Client: The target is BolA, a bacterial DNA-binding transcriptional regulator: MMNDVQAELEARLIAALSPTELSVMDESHLHAGHVGARGGARHFAVRIVSLKFNGLTRMAQHRLVYAAMADLMPHPIHALRIESIATLV

My starting nanobody is: QVQLVESGGGVVQPGRSLRLSCAASGFTFSDSLVGWYRQAPGKQRELVASISPPGGYINYADSVKGRFTISRDNSKNTMYLQMNSLKPEDTAVYYCATWYPESGTKFRRPHWGQGTQVTVSS

Backbone model:
Amino acid sequence: MMNDVQAELEARLIAALSPTELSVMDESHLHAGHVGARGGARHFAVRIVSLKFNGLTRMAQHRLVYAAMADLMPHPIHALRIESIATLV
Amino acid sequence: QVQLVESGGGVVQPGRSLRLSCAASGFTFSDSLVGWYRQAPGKQRELVASISPPGGYINYADSVKGRFTISRDNSKNTMYLQMNSLKPEDTAVYYCATWYPESGTKFRRPHWGQGTQVTVSS
């Protein structure tokens, strides 16, 4: 069930980062014909706004996103495309 | 419109238990992530526990693991927090929250109840 993986990703990001905005889009259909998509691997785009990103480099912000869901990679989630946004104070 | 109504707060002695309830309406509860946050005076609101739809993924703050249990009853549009072995440090206003997808957007934003006071004191 496709919604179960997306729902778990959303729950993990919310628990770890307490975002003021979160968008998770399933982009798996854009990769269906590629070798990396074999076995039903999932691809998601994440846009996430959080106070926890304040003062961090983009790379450090992305590390926080990956840390929240690392055990879901590479299965069932193969790749994330991340847009991380710090909340102005 | 989204409504979240907390109940079950009160004043208890350390070591006792309380059970909080959150009655939800105005959105599809069974499709929504829901959770409990708390805010003590002078502190930022912090996550206590969350539970994914349909209930497969649960997260707890480290400070409450082993003492608190979150659950949901999708047939009653209700979320619960069982709080055992309460400590003075658990004193806070407890809020239920949801991140539902708003119509016409791809974004989730948090929606909060009004809160219920929990006070743990000897």

How does it sit?

Consultant: Every structure and outcome here is a prediction, with no binding measurements involved. Numbering is sequential along each chain.

The binder's L33, L47, Y57, N59 and W99 cover a target helix around A11, I14 and A15. CDR3 residues 106 to 110 follow the target strand from T20 to M25. There, binder R108 forms a salt bridge with target E10 and a backbone hydrogen bond with L22, while binder R109 pairs with target E21.

Client: What does the first trial, R108F/R109K, do?

Consultant: Predicted affinity falls sharply, so the starting design stays. The variant cannot be placed reliably, leaving its contacts unknown. Phenylalanine cannot form a salt bridge with target E10, and lysine has less reach toward E21, so either change could be responsible.

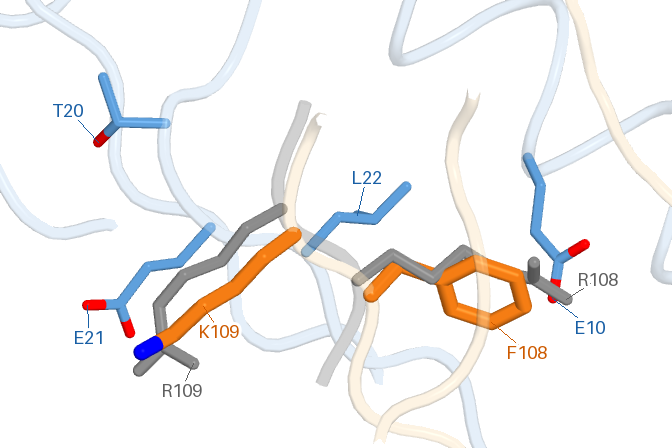
R108F/R109K near target E10, T20, E21 and L22, with old side chains gray, new ones orange and target residues blue. In every panel, a dashed line is a polar contact in that particular model; the description keeps to bonds found in a majority of the models.

Client: What about K106N/P110I?

Consultant: This is a far better predicted binder and becomes the best design so far. Binder K106 rested against target M25, whereas N106 touches V24 and hydrogen-bonds to its backbone. I110 keeps proline's contact with target T20 and adds a backbone hydrogen bond, plausibly because it has the amide hydrogen that proline lacks. Both changes may secure CDR3 along the strand, but their contributions are not separated.

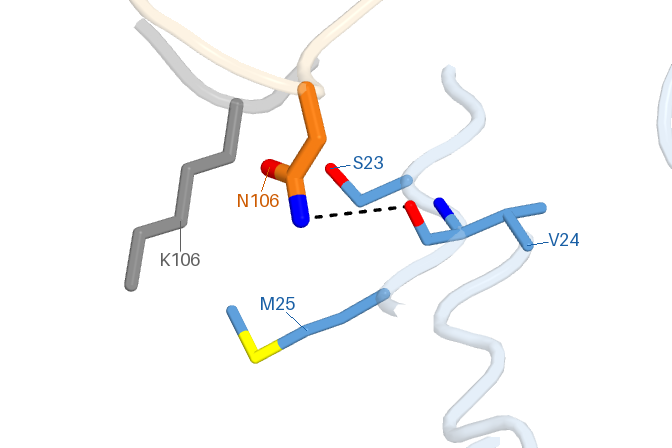
K106N beside target S23, V24 and M25.

Client: And L33F/R108N on that design?

Consultant: The pair is expected to hurt badly and is dropped. Binder L33 lay against target E10, A11 and I14, but no dependable model shows the new contacts. Asparagine is short and neutral, so losing the R108 salt bridge to E10 is one possible cause.

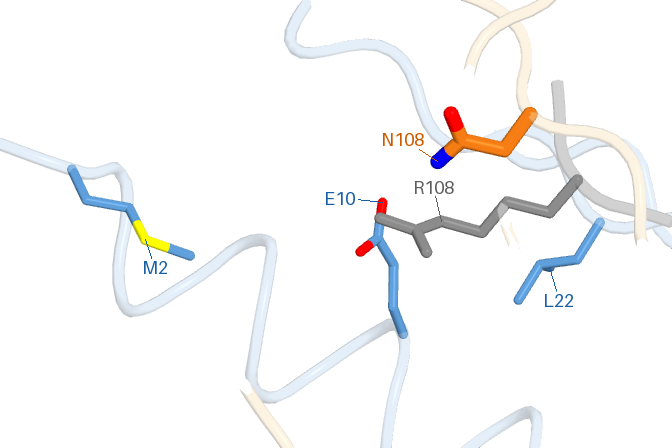
R108N with target M2, E10 and L22.

Client: How does F107I fare?

Consultant: Predicted affinity rises, and I107 is carried forward. Both side chains touch target E21, and binder R109 now also lies against that glutamate. A smaller neighbor may give the arginine room, though the contacts do not settle the reason.

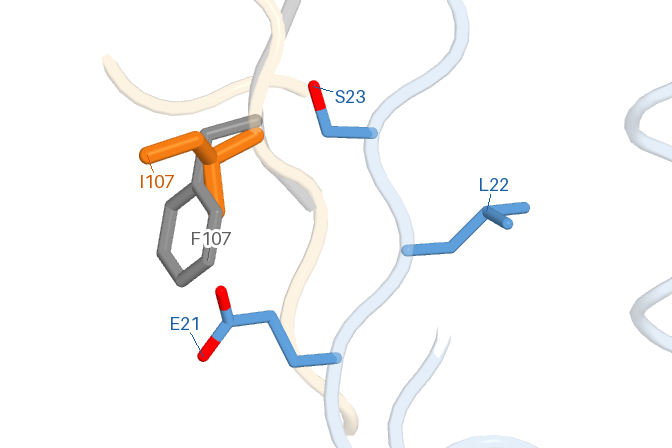
F107I beside target E21, L22 and S23.

Client: What happens with L33T/N106H?

Consultant: It is a poorer predicted binder and is set aside. The smaller, more polar T33 keeps target I14 but loses A11. Binder N106 only grazed the strand in the best design so far, while H106 leans on target M25. Thinner coverage of the helix may be the cost, although neither change is isolated.

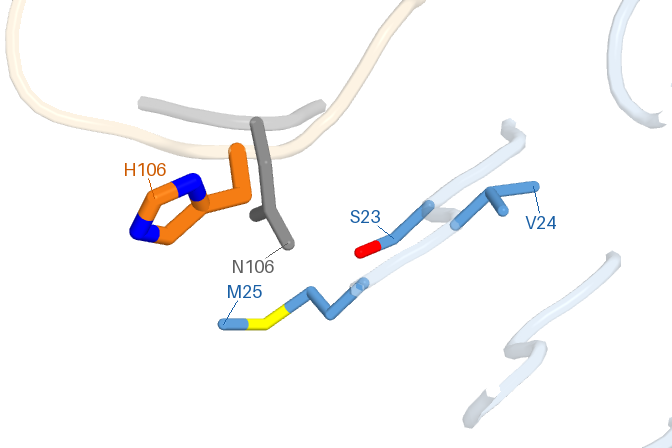
N106H beside target S23, V24 and M25.

Client: And W99I?

Consultant: Predicted affinity falls steeply, so W99 stays. The tryptophan rests on target I14 and hydrogen-bonds to the backbone of P19. Isoleucine, whose side chain cannot make that bond, meets E10 and L22 instead. The binder shifts, and its Y57 loses target E8 and A11.

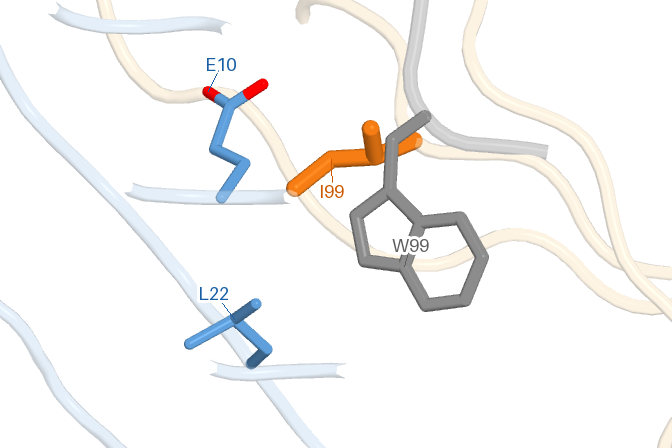
W99I near target E10 and L22, with the old binder overlaid on the new pose.

Client: What does W99M do?

Consultant: It is also expected to hurt greatly and is not kept. Methionine reaches target I14, P19 and E21, but the hydrogen bond to P19 disappears, as does the one from binder Y37 to target S18. Hydrophobic contact alone seems insufficient here.

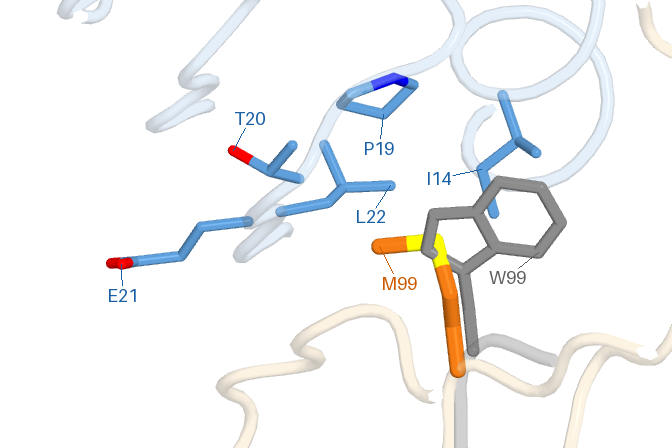
W99M among target I14, P19, T20, E21 and L22.

Client: How about W99V?

Consultant: That gives a far poorer predicted binder, and W99 remains. Valine touches target E10 in place of I14 and P19, and the nanobody moves, taking its L47 off target A15. Together these replacements suggest that tryptophan's broad ring and hydrogen-bond donor help seat the binder.

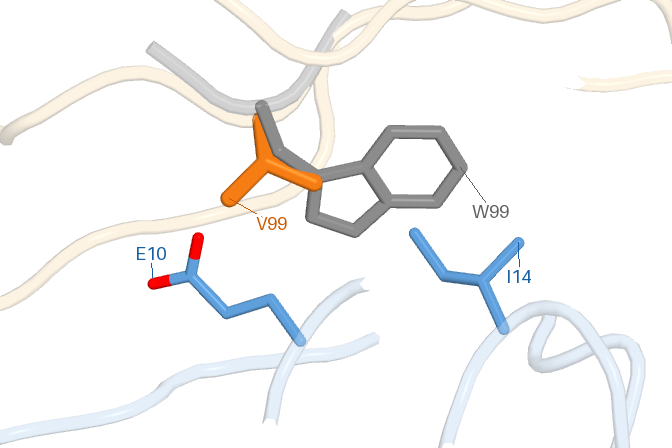
W99V near target E10 and I14, with the old binder overlaid on the new pose.

Client: What is the effect of R109F?

Consultant: Predicted affinity falls a long way, so R109 is retained. Phenylalanine still touches target E21 but cannot pair with its charge, and binder I107 loses contact with E21 too. This part of the strand appears to need a positive partner.

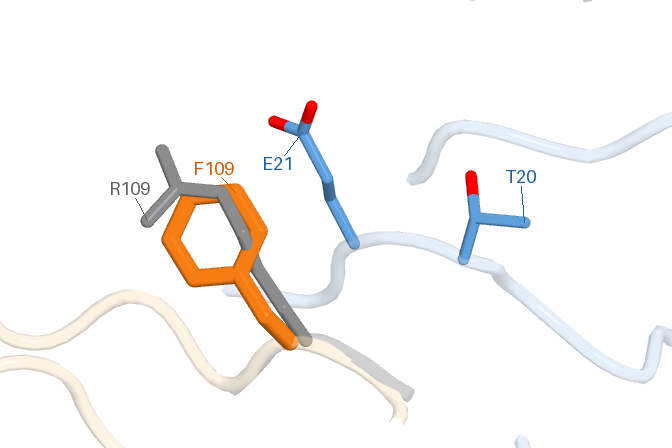
R109F beside target T20 and E21.

Client: And the trial with I107V/R108S?

Consultant: It is a much poorer predicted binder, and neither change is kept. V107 touches target E21 as isoleucine did. S108 preserves the backbone bond to target L22 but gives up the salt bridge to E10, which is the likelier source of the loss.

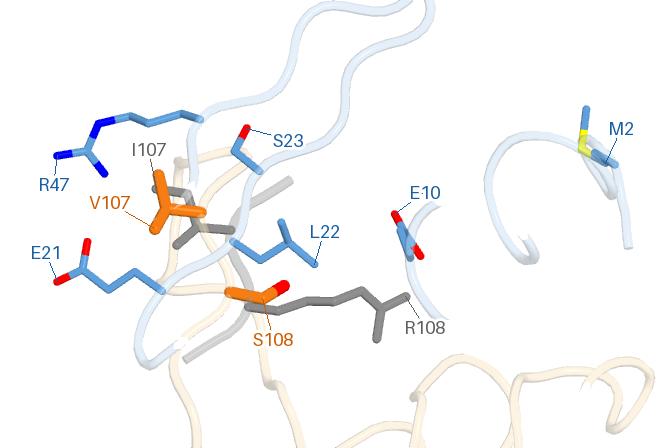
I107V/R108S with target M2, E10, E21, L22, S23 and R47.

Client: What about R108M alone?

Consultant: It is expected to hurt severely, so R108 stays. Methionine lies against target E10 and L22 and keeps the backbone bond, but it is uncharged. Since a long side chain making those contacts does not suffice, the salt bridge is probably what matters.

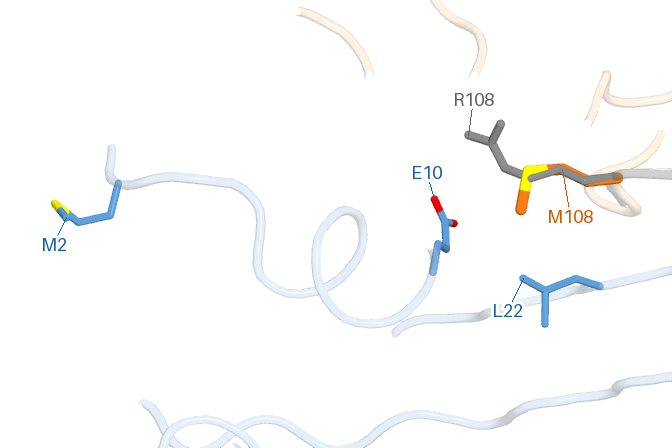
R108M with target M2, E10 and L22.

Client: How does I110L compare?

Consultant: Predicted affinity is essentially unchanged, and I110 remains. Leucine makes the same contact and backbone hydrogen bond with target T20, suggesting that side-chain branching matters little here.

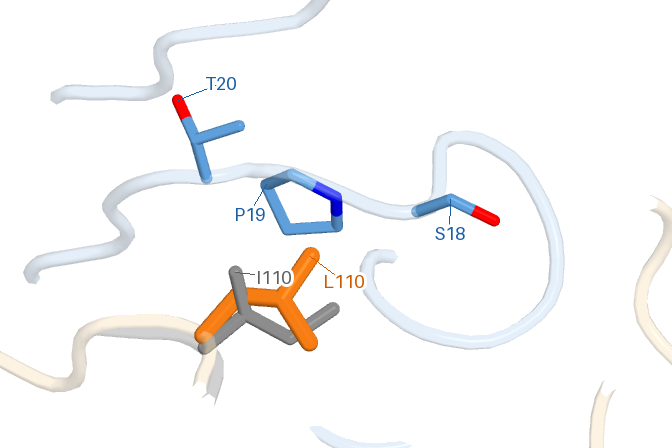
I110L beside target S18, P19 and T20.

Client: And N106S/I110P?

Consultant: Predicted affinity falls, and the pair is dropped. S106 gains a hydrogen bond to target S23, where asparagine only brushed the strand. P110 still touches target T20 but loses the backbone bond, and binder Y37 comes away from target S18. Proline's missing amide hydrogen is a plausible cause, though serine may contribute.

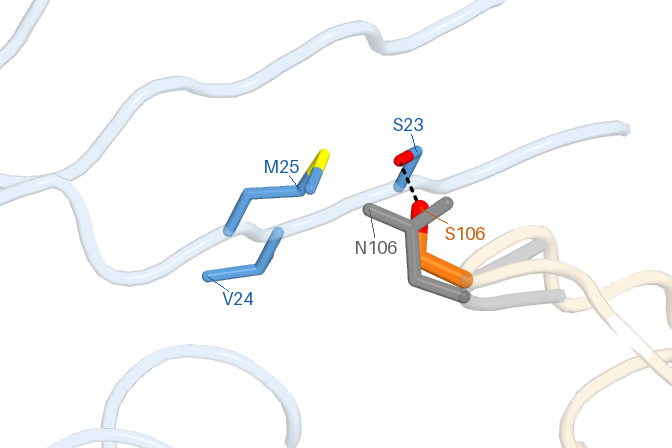
N106S beside target S23, V24 and M25.

Client: What comes of L33F/P54S?

Consultant: The pair is expected to help, and both changes join the best design so far. Binder L33 touched target A11 and I14, and the larger F33 extends that patch to A7 and E10. Binder N106 also regains its hydrogen bond to the V24 backbone.

Position 54 has no persistent target contact with either residue, so the ring's wider coverage of the helix is the likelier explanation, though S54 could affect CDR2 indirectly. This also points to R108N as the trouble in the earlier L33F/R108N trial.

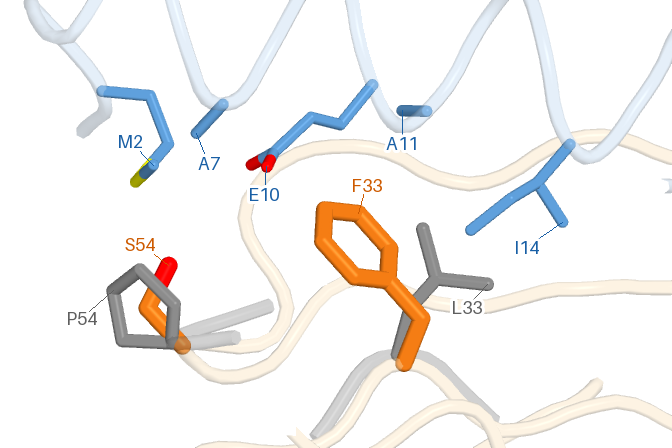
L33F/P54S with target M2, A7, E10, A11 and I14.

Client: How does F33G/N106T do?

Consultant: It is a far poorer predicted binder and is discarded. Without a side chain, G33 merely skims target A7. T106 keeps asparagine's hydrogen bond to target S23 but loses the one to V24. The binder repositions, bringing its S52 and P53 against target D4. Removing the ring probably leaves a gap over the helix, but both changes could matter.

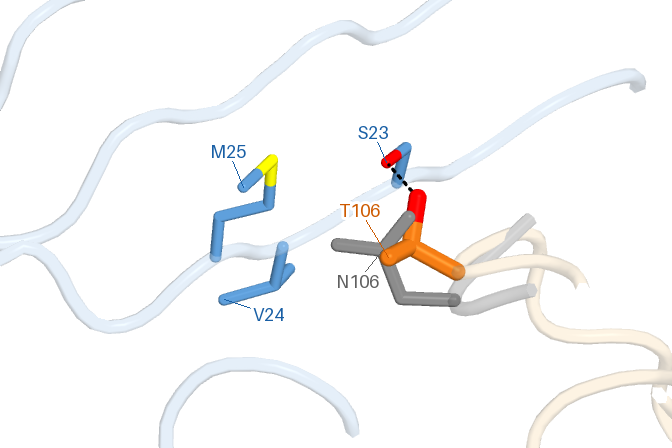
N106T beside target S23, V24 and M25.

Client: What about Y57F/I110V?

Consultant: Predicted affinity holds about level, so neither change is adopted. F57 covers target A7, E8 and A11 just as tyrosine did, suggesting that the hydroxyl adds little. V110 retains both the contact and the backbone bond with target T20.

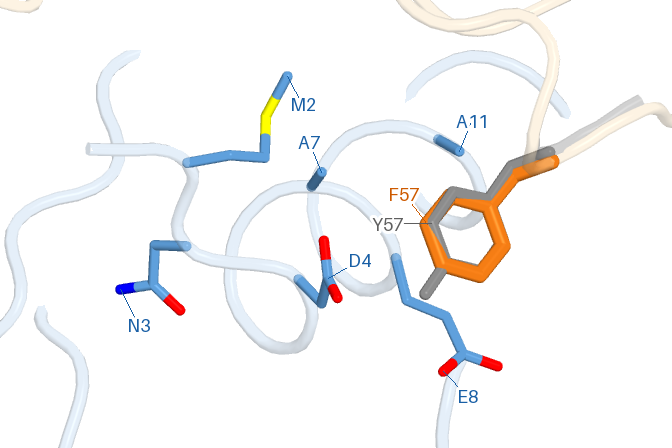
Y57F near target M2, N3, D4, A7, E8 and A11.

Client: And I107L?

Consultant: It is a comparable predicted binder, and I107 stays. Isoleucine rested on target E21, whereas leucine only grazes E21, L22 and S23. Binder N106 also loses its hydrogen bonds to target S23 and V24, so those bonds may contribute little.

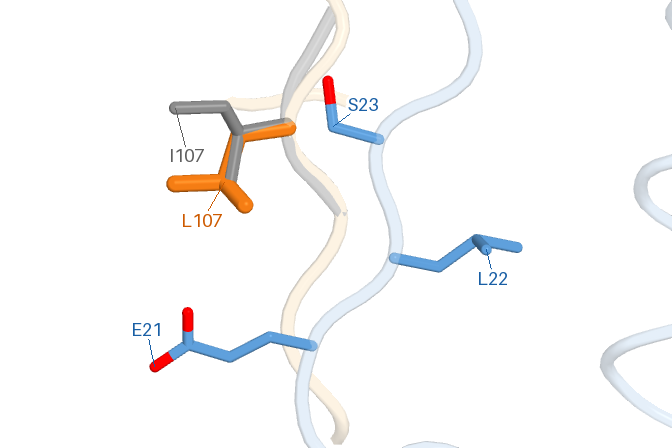
I107L beside target E21, L22 and S23.

Client: Which design ranks highest overall?

Consultant: The one carrying L33F/P54S/K106N/F107I/P110I. It is a far better predicted binder than the start, with a confidently modelled interface.

Its sequence is: QVQLVESGGGVVQPGRSLRLSCAASGFTFSDSFVGWYRQAPGKQRELVASISPSGGYINYADSVKGRFTISRDNSKNTMYLQMNSLKPEDTAVYYCATWYPESGTNIRRIHWGQGTQVTVSS

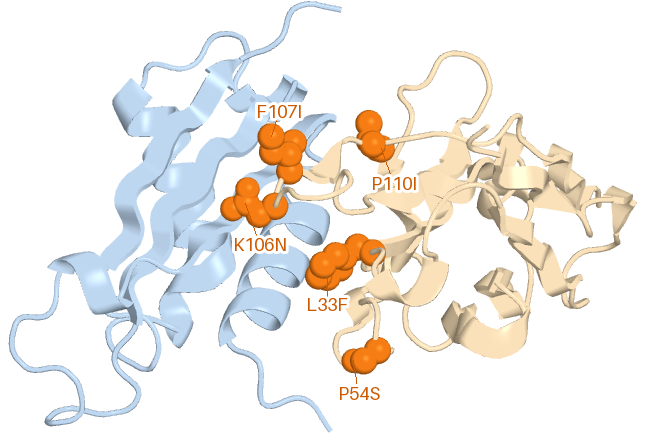
The final complex, with the target pale blue, the binder pale orange and side chains that differ from the start as orange spheres.

Client: What does this target want from a binder?

Consultant: The predictions favor arginines at binder positions 108 and 109, paired with target E10 and E21, and tryptophan at 99, resting on I14 and hydrogen-bonding to P19. Single changes give these three the clearest support.

They also favor an aliphatic residue, isoleucine or leucine, over phenylalanine at 107. Paired changes point to a large hydrophobic side chain such as phenylalanine at 33, over the target helix. Position 110 appears to need a backbone able to bond with target T20, which isoleucine, leucine and valine all provide. Tyrosine or phenylalanine serves at 57, while the separate value of N106 and S54 is uncertain.

The changes to avoid, on these predictions, are neutral residues at 108 or 109, smaller side chains at 99, and probably small residues at 33 and proline at 110.